Minibinder variants against a PD-(D/E)XK nuclease family protein

The target was a PD-(D/E)XK nuclease family protein from Bacillota, possibly a single domain of it.

Target sequence: MDINKMKALPYDELRALYRNFLHSQNISKATINTAYVDTFYLWRKGSKELFWNAVTATDFENEAKNALIKTLSENSTGNVSSLVNGYLSHLRRFRLFLASDGTAEPSVLN

Starting minibinder: SADEDLLFSLTFVYQMAKANARTPKSKRAYRKLKEAFPPLSSEDPASDDAIEEYREALKNPKNREILKEAAETFGVKESVYLEAVRAAQ

All structures and binding effects described here come from computational prediction, and none was measured.

1. V76S came out behind the starting design in the prediction. The binder's V76 sat in a loop and only grazed the target's N75 and S76. The serine variant could not be placed on the target with confidence, so its contacts were unknown. The valine may have mattered more for shaping its own loop than for touching the target.

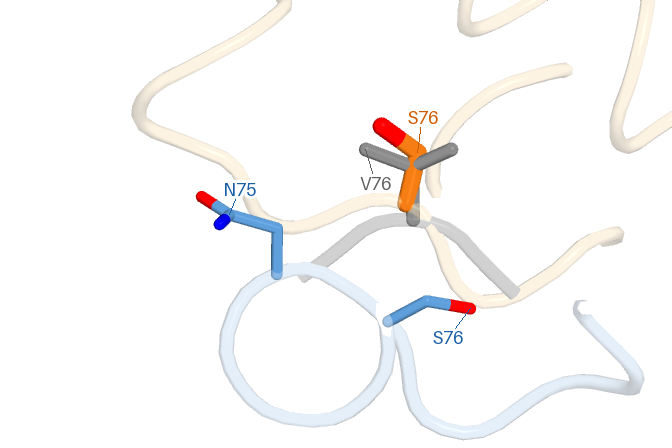
V76S near target N75 and S76, with the old side chain in gray, the new one in orange and target residues in blue. Dashes in these pictures mark polar contacts in a single prediction; the text counts only contacts that most of the models share.

2. E4Q was computed to be unfavorable. In the binder's first helix, E4 lay against target Y11 and formed salt bridges with R15 and R44, although it was also near the like-charged D12. Glutamine has a similar shape without the charge, and it gave no reliable model of the complex. Attraction to the arginines probably outweighed any repulsion from D12.

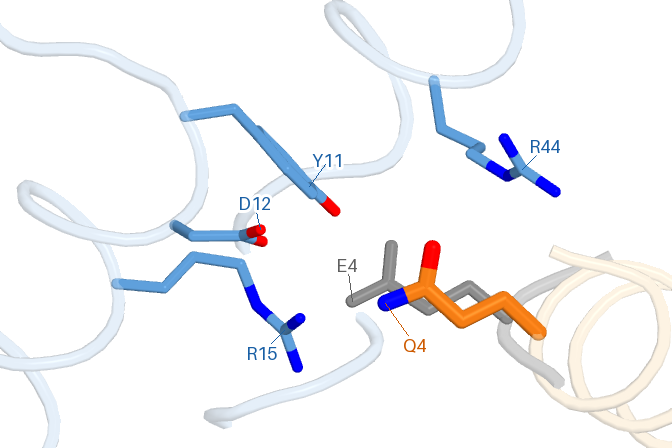
E4Q with target Y11, D12, R15 and R44.

3. V76Y came out far behind in the prediction. Again the binding arrangement was uncertain, leaving no new contacts to compare with the valine's light touch on target N75 and S76. With both a small polar residue and a large aromatic one faring worse, the loop seemed to suit a compact, branched, nonpolar side chain.

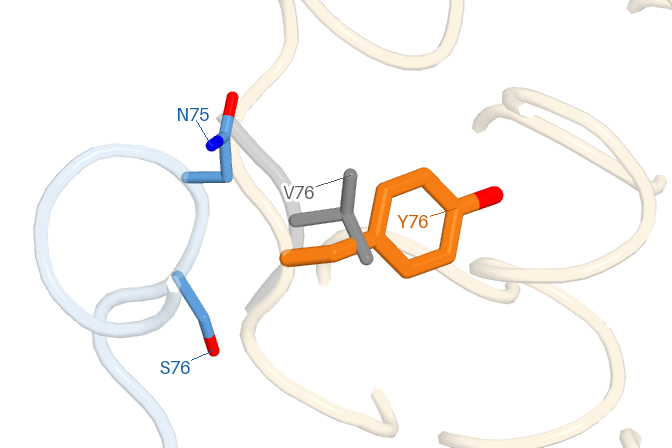
V76Y beside target N75 and S76.

4. N20Y was computed to be favorable and became the incumbent. From the binder's first helix, N20 had hydrogen-bonded to the backbone of target N79. Tyrosine kept that bond, added hydrogen bonds to the backbone and side chain of S82, and rested against both residues. Elsewhere, binder E4 gained nonpolar contact with target R44, while binder F12 lost touch with target S76, and binder M16 and G75 with target G78. A long ring tipped with a hydroxyl appeared to suit this polar edge of the site well enough to offset those losses.

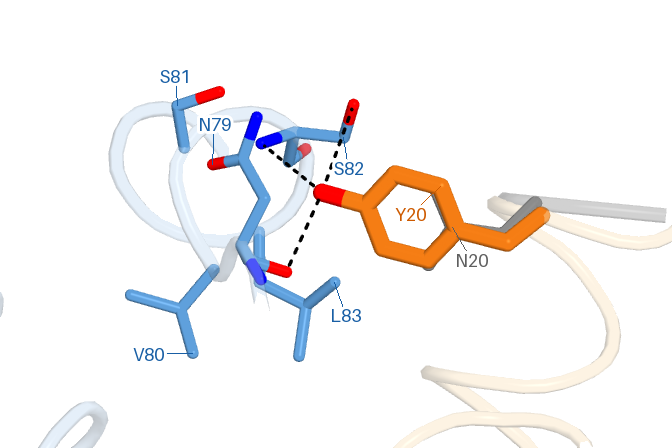
N20Y alongside target residues N79 through L83.

5. E4Y fell behind the incumbent, which now carried Y20, in the prediction. The glutamate had a salt bridge to target R15 and leaned on Y11 and R44. Tyrosine lay against both arginines and hydrogen-bonded to R15, but gave up the salt bridge and the Y11 contact. New backbone hydrogen bonds, from binder S1 to target R44 and from binder G75 to target G78, did not compensate. A neutral hydrogen bond was apparently a poor substitute for the charge pair.

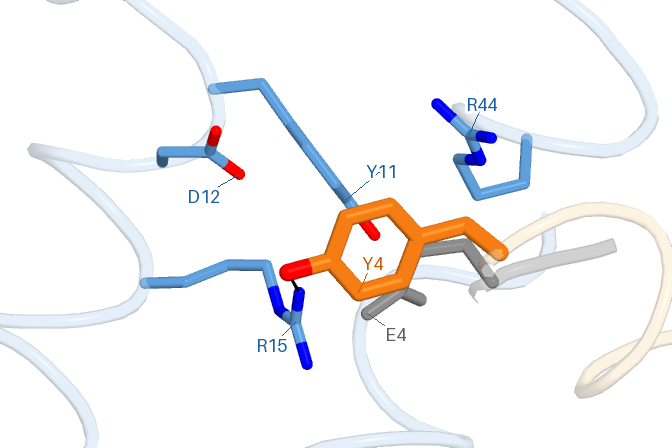
E4Y among target Y11, D12, R15 and R44.

6. E4I was also computed to be unfavorable. Isoleucine preserved the glutamate's nonpolar contacts with target Y11 and R44 but could not form the salt bridge to R15. Glutamine, tyrosine and isoleucine all removed the negative charge, which made its loss the likeliest common cause.

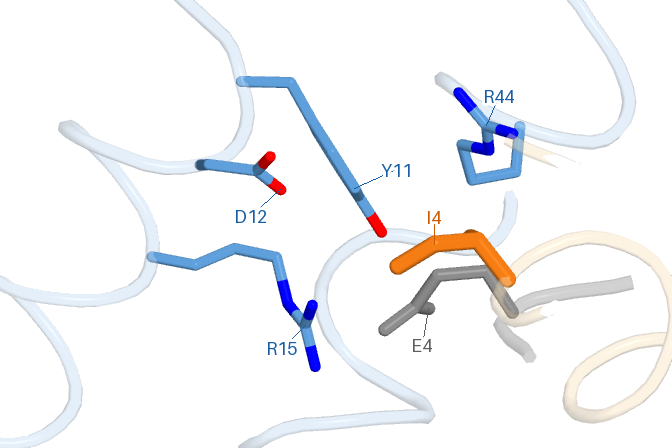
E4I and target Y11, D12, R15 and R44.

7. For K77S, the computed effect was strongly unfavorable. The binder's loop residue K77 had stretched along target E74, N75 and S76, hydrogen-bonding to the backbone of E74 while its own backbone paired with that of N75. The serine variant yielded no dependable placement. Serine was probably too short to supply either the lysine's surface contact or its bond to E74.

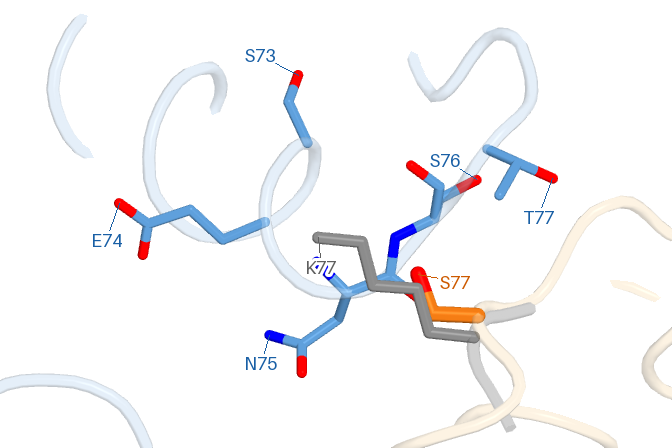
K77S next to target residues S73 through T77.

8. L7V came out behind in the prediction. Leucine in the binder's first helix and the valine that replaced it both touched target V37, so the contacts did not explain the difference. Valine is shorter and less suited to helices, and either property could have contributed.

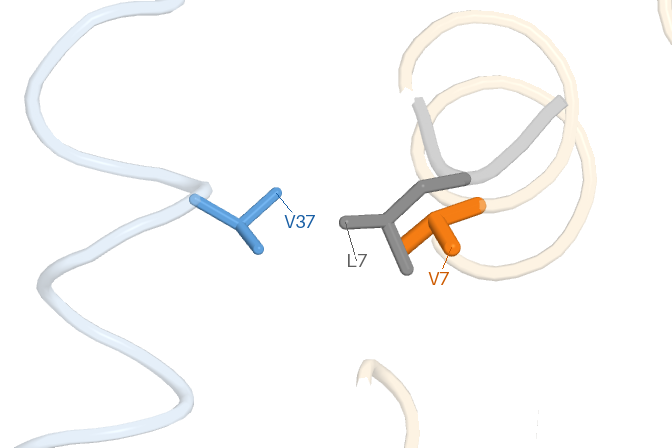
L7V opposite target V37.

9. G75F was computed to be unfavorable. The backbone of the binder's G75 had hydrogen-bonded to the target loop at S76 and T77. Phenylalanine kept the S76 bond and the backbone pairing with T77 and added contact with G78, but lost another bond to T77. Binder Y20 also lost its close fit against target N79 and its bond to the S82 backbone, and binder E4 no longer lay against target R44. Making room for the ring may have shifted the wider interface.

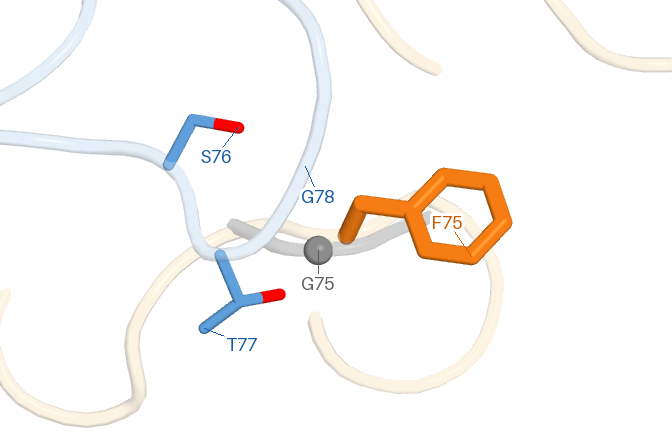
G75F by target S76, T77 and G78.

10. P39A came out ahead in the prediction and was carried forward with N20Y. Neither proline nor alanine at this binder loop position made lasting contact with the target, so the interface offered no explanation. Removing the proline's backbone constraint may have let the loop settle differently.

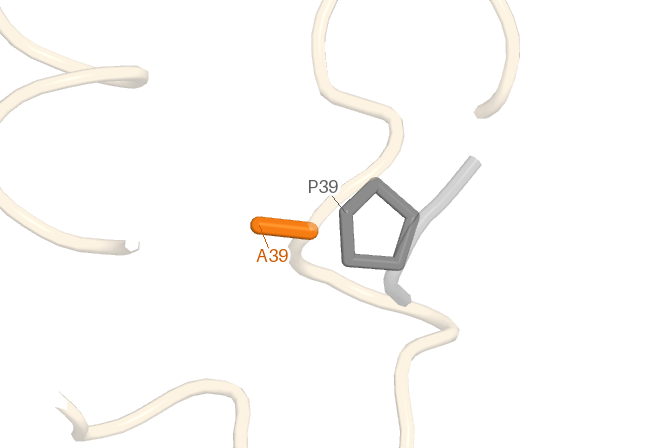
P39A, with no target residue close enough to be drawn.

11. With S9A, the design came out behind the new incumbent in the prediction. In the binder's first helix, S9 had brushed target K45, whereas alanine made no persistent contact. The hydroxyl may have been useful near the lysine, but so faint a contact was thin evidence for a cause.

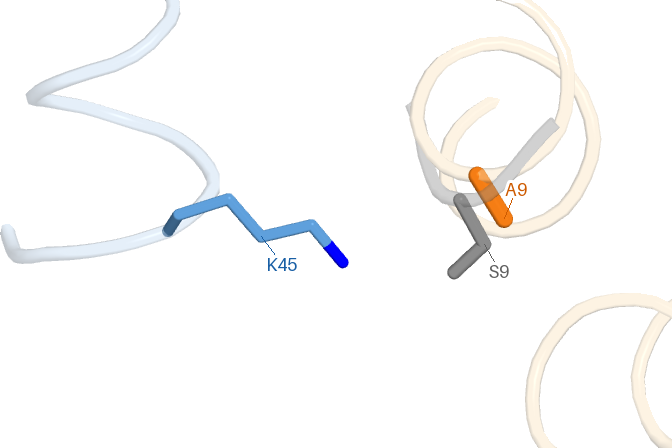
S9A near target K45.

12. K77L was computed to be unfavorable by a wide margin. As with serine, the complex could not be modelled with confidence. Leucine offers nonpolar bulk, but lacks the reach and charged amino group with which the binder's lysine had bonded to the backbone of target E74. The two substitutions together suggested that this position needed both length and a hydrogen-bond donor.

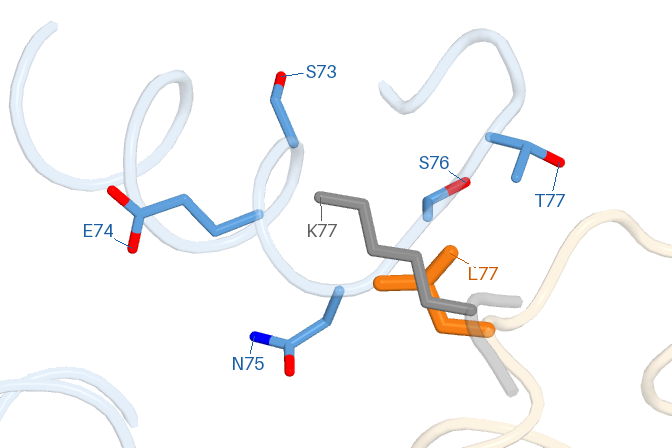
K77L beside target residues S73 through T77.

13. P45F was computed to be favorable and joined N20Y and P39A in the incumbent. The proline, in a binder loop, had scarcely reached target N33. Phenylalanine spread across N33, T34 and V37 on a target helix. Binder D44 lost contact with N33, but binder L7 regained its hold on V37, which had lapsed, and binder Q15 gained hydrogen bonds to target D38 and Y87. The ring probably covered an underused patch and helped seat the binder's first helix.

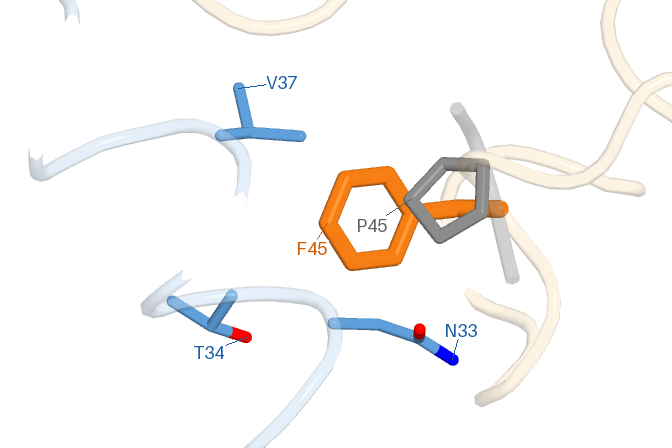
P45F with target N33, T34 and V37.

14. G75E finished far behind the incumbent in the prediction. Glutamate retained the glycine's backbone bonds to target S76 and T77, added another to T77 and touched G78, while binder K77 gained contact with T77. Farther away, binder E4 lost a hydrogen bond to target Y11, and binder F8 lost contact with target F40. As with phenylalanine, local additions came with distant losses, suggesting that a large side chain here disturbed how the binder sat.

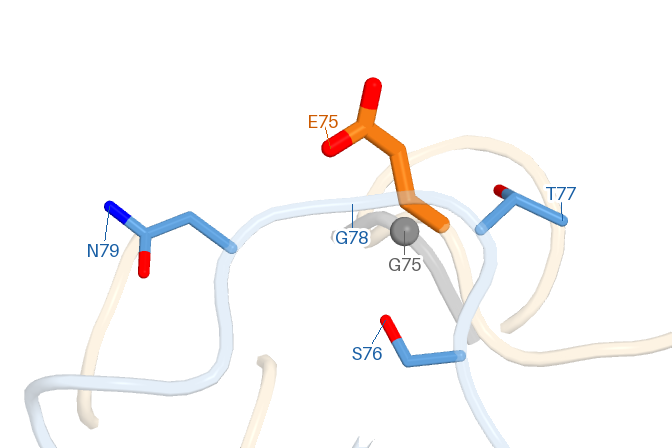
G75E along target S76, T77, G78 and N79.

15. E43D came out ahead in the prediction and was added to the incumbent. The binder's loop glutamate had touched target K29 and A30, with its backbone hydrogen-bonded to N33. The shorter aspartate kept the A30 and N33 interactions, and the neighboring binder D44 took over the contact with K29. Shortening the side chain may have let D44 approach the lysine, with which it formed a salt bridge in this design's model.

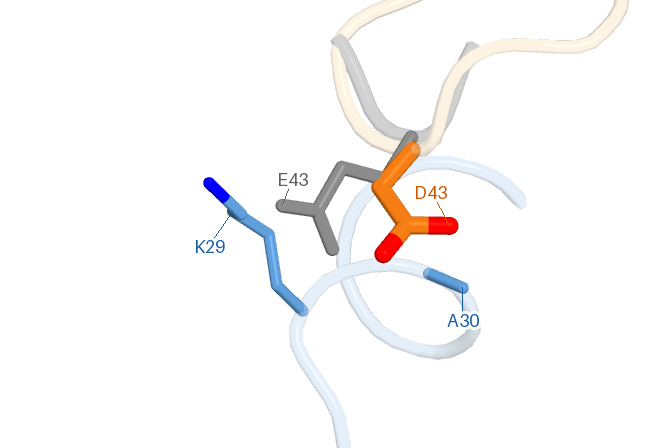
E43D next to target K29 and A30.

16. F45P, a return to the original proline, was computed to be strongly unfavorable. The phenylalanine's coverage of target N33, T34 and V37 shrank to a marginal touch on N33. Binder G75 gained a backbone bond to target T77, but binder E4, F8 and Q15 lost interactions with target Y11, F40 and Y87, respectively. This supported the inference that the ring steadied the interface beyond its own patch.

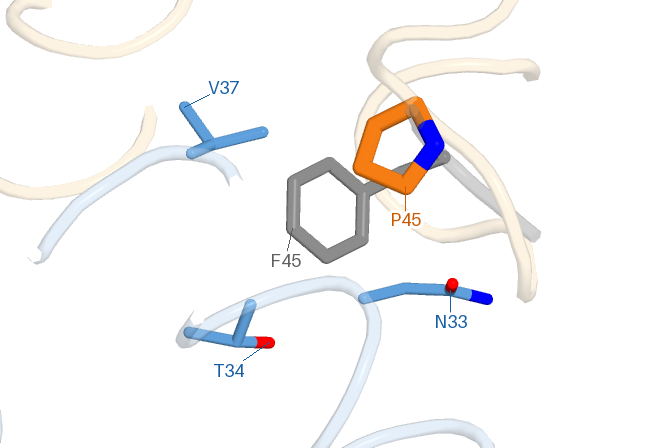
F45P facing target N33, T34 and V37.

The best design overall was N20Y/P39A/E43D/P45F, which came out far ahead of the start in the prediction and had a confidently modelled interface.

Final sequence: SADEDLLFSLTFVYQMAKAYARTPKSKRAYRKLKEAFPALSSDDFASDDAIEEYREALKNPKNREILKEAAETFGVKESVYLEAVRAAQ

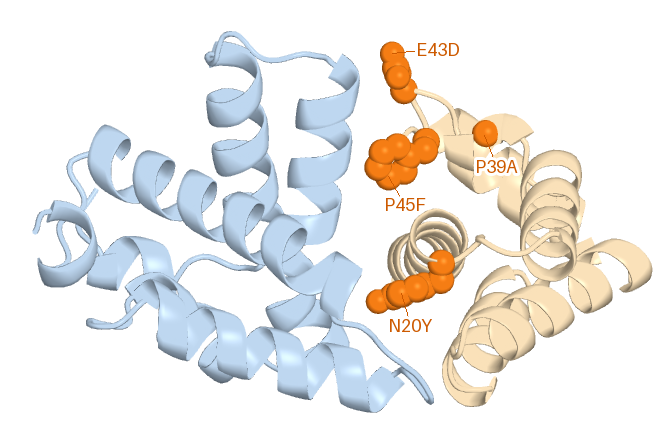
The whole final complex, with the target in pale blue, the binder in pale orange and side chains that differ from the start as orange spheres.

Against this target, the predictions favored a first helix with a negative charge at binder position 4, near target R15 and R44, leucine over valine at 7, against V37, and tyrosine at 20, reaching N79, S81 and S82. Other binder residues contributed in the final model but were never varied. F8 covered target V37, F40, Y41 and R44, F12 met L72, N75 and L83, and M16 met V80 and L83. Binder Q15 hydrogen-bonded to target D38 and Y87, while binder D5 and E83 paired with target R44 and K45, respectively.

In the binder's loops, the predictions favored an aromatic ring at 45 over target N33, T34 and V37, and a short acidic residue at 43 near A30. Along target E74 to G78, they favored glycine at binder position 75, valine at 76 and lysine at 77. Alanine at 39 and serine at 9 were also preferred, for less clear reasons. The changes to avoid, on these predictions, were neutralizing position 4, restoring proline at 45, and above all altering the loop at 75 to 77, where every mutation tried came out behind.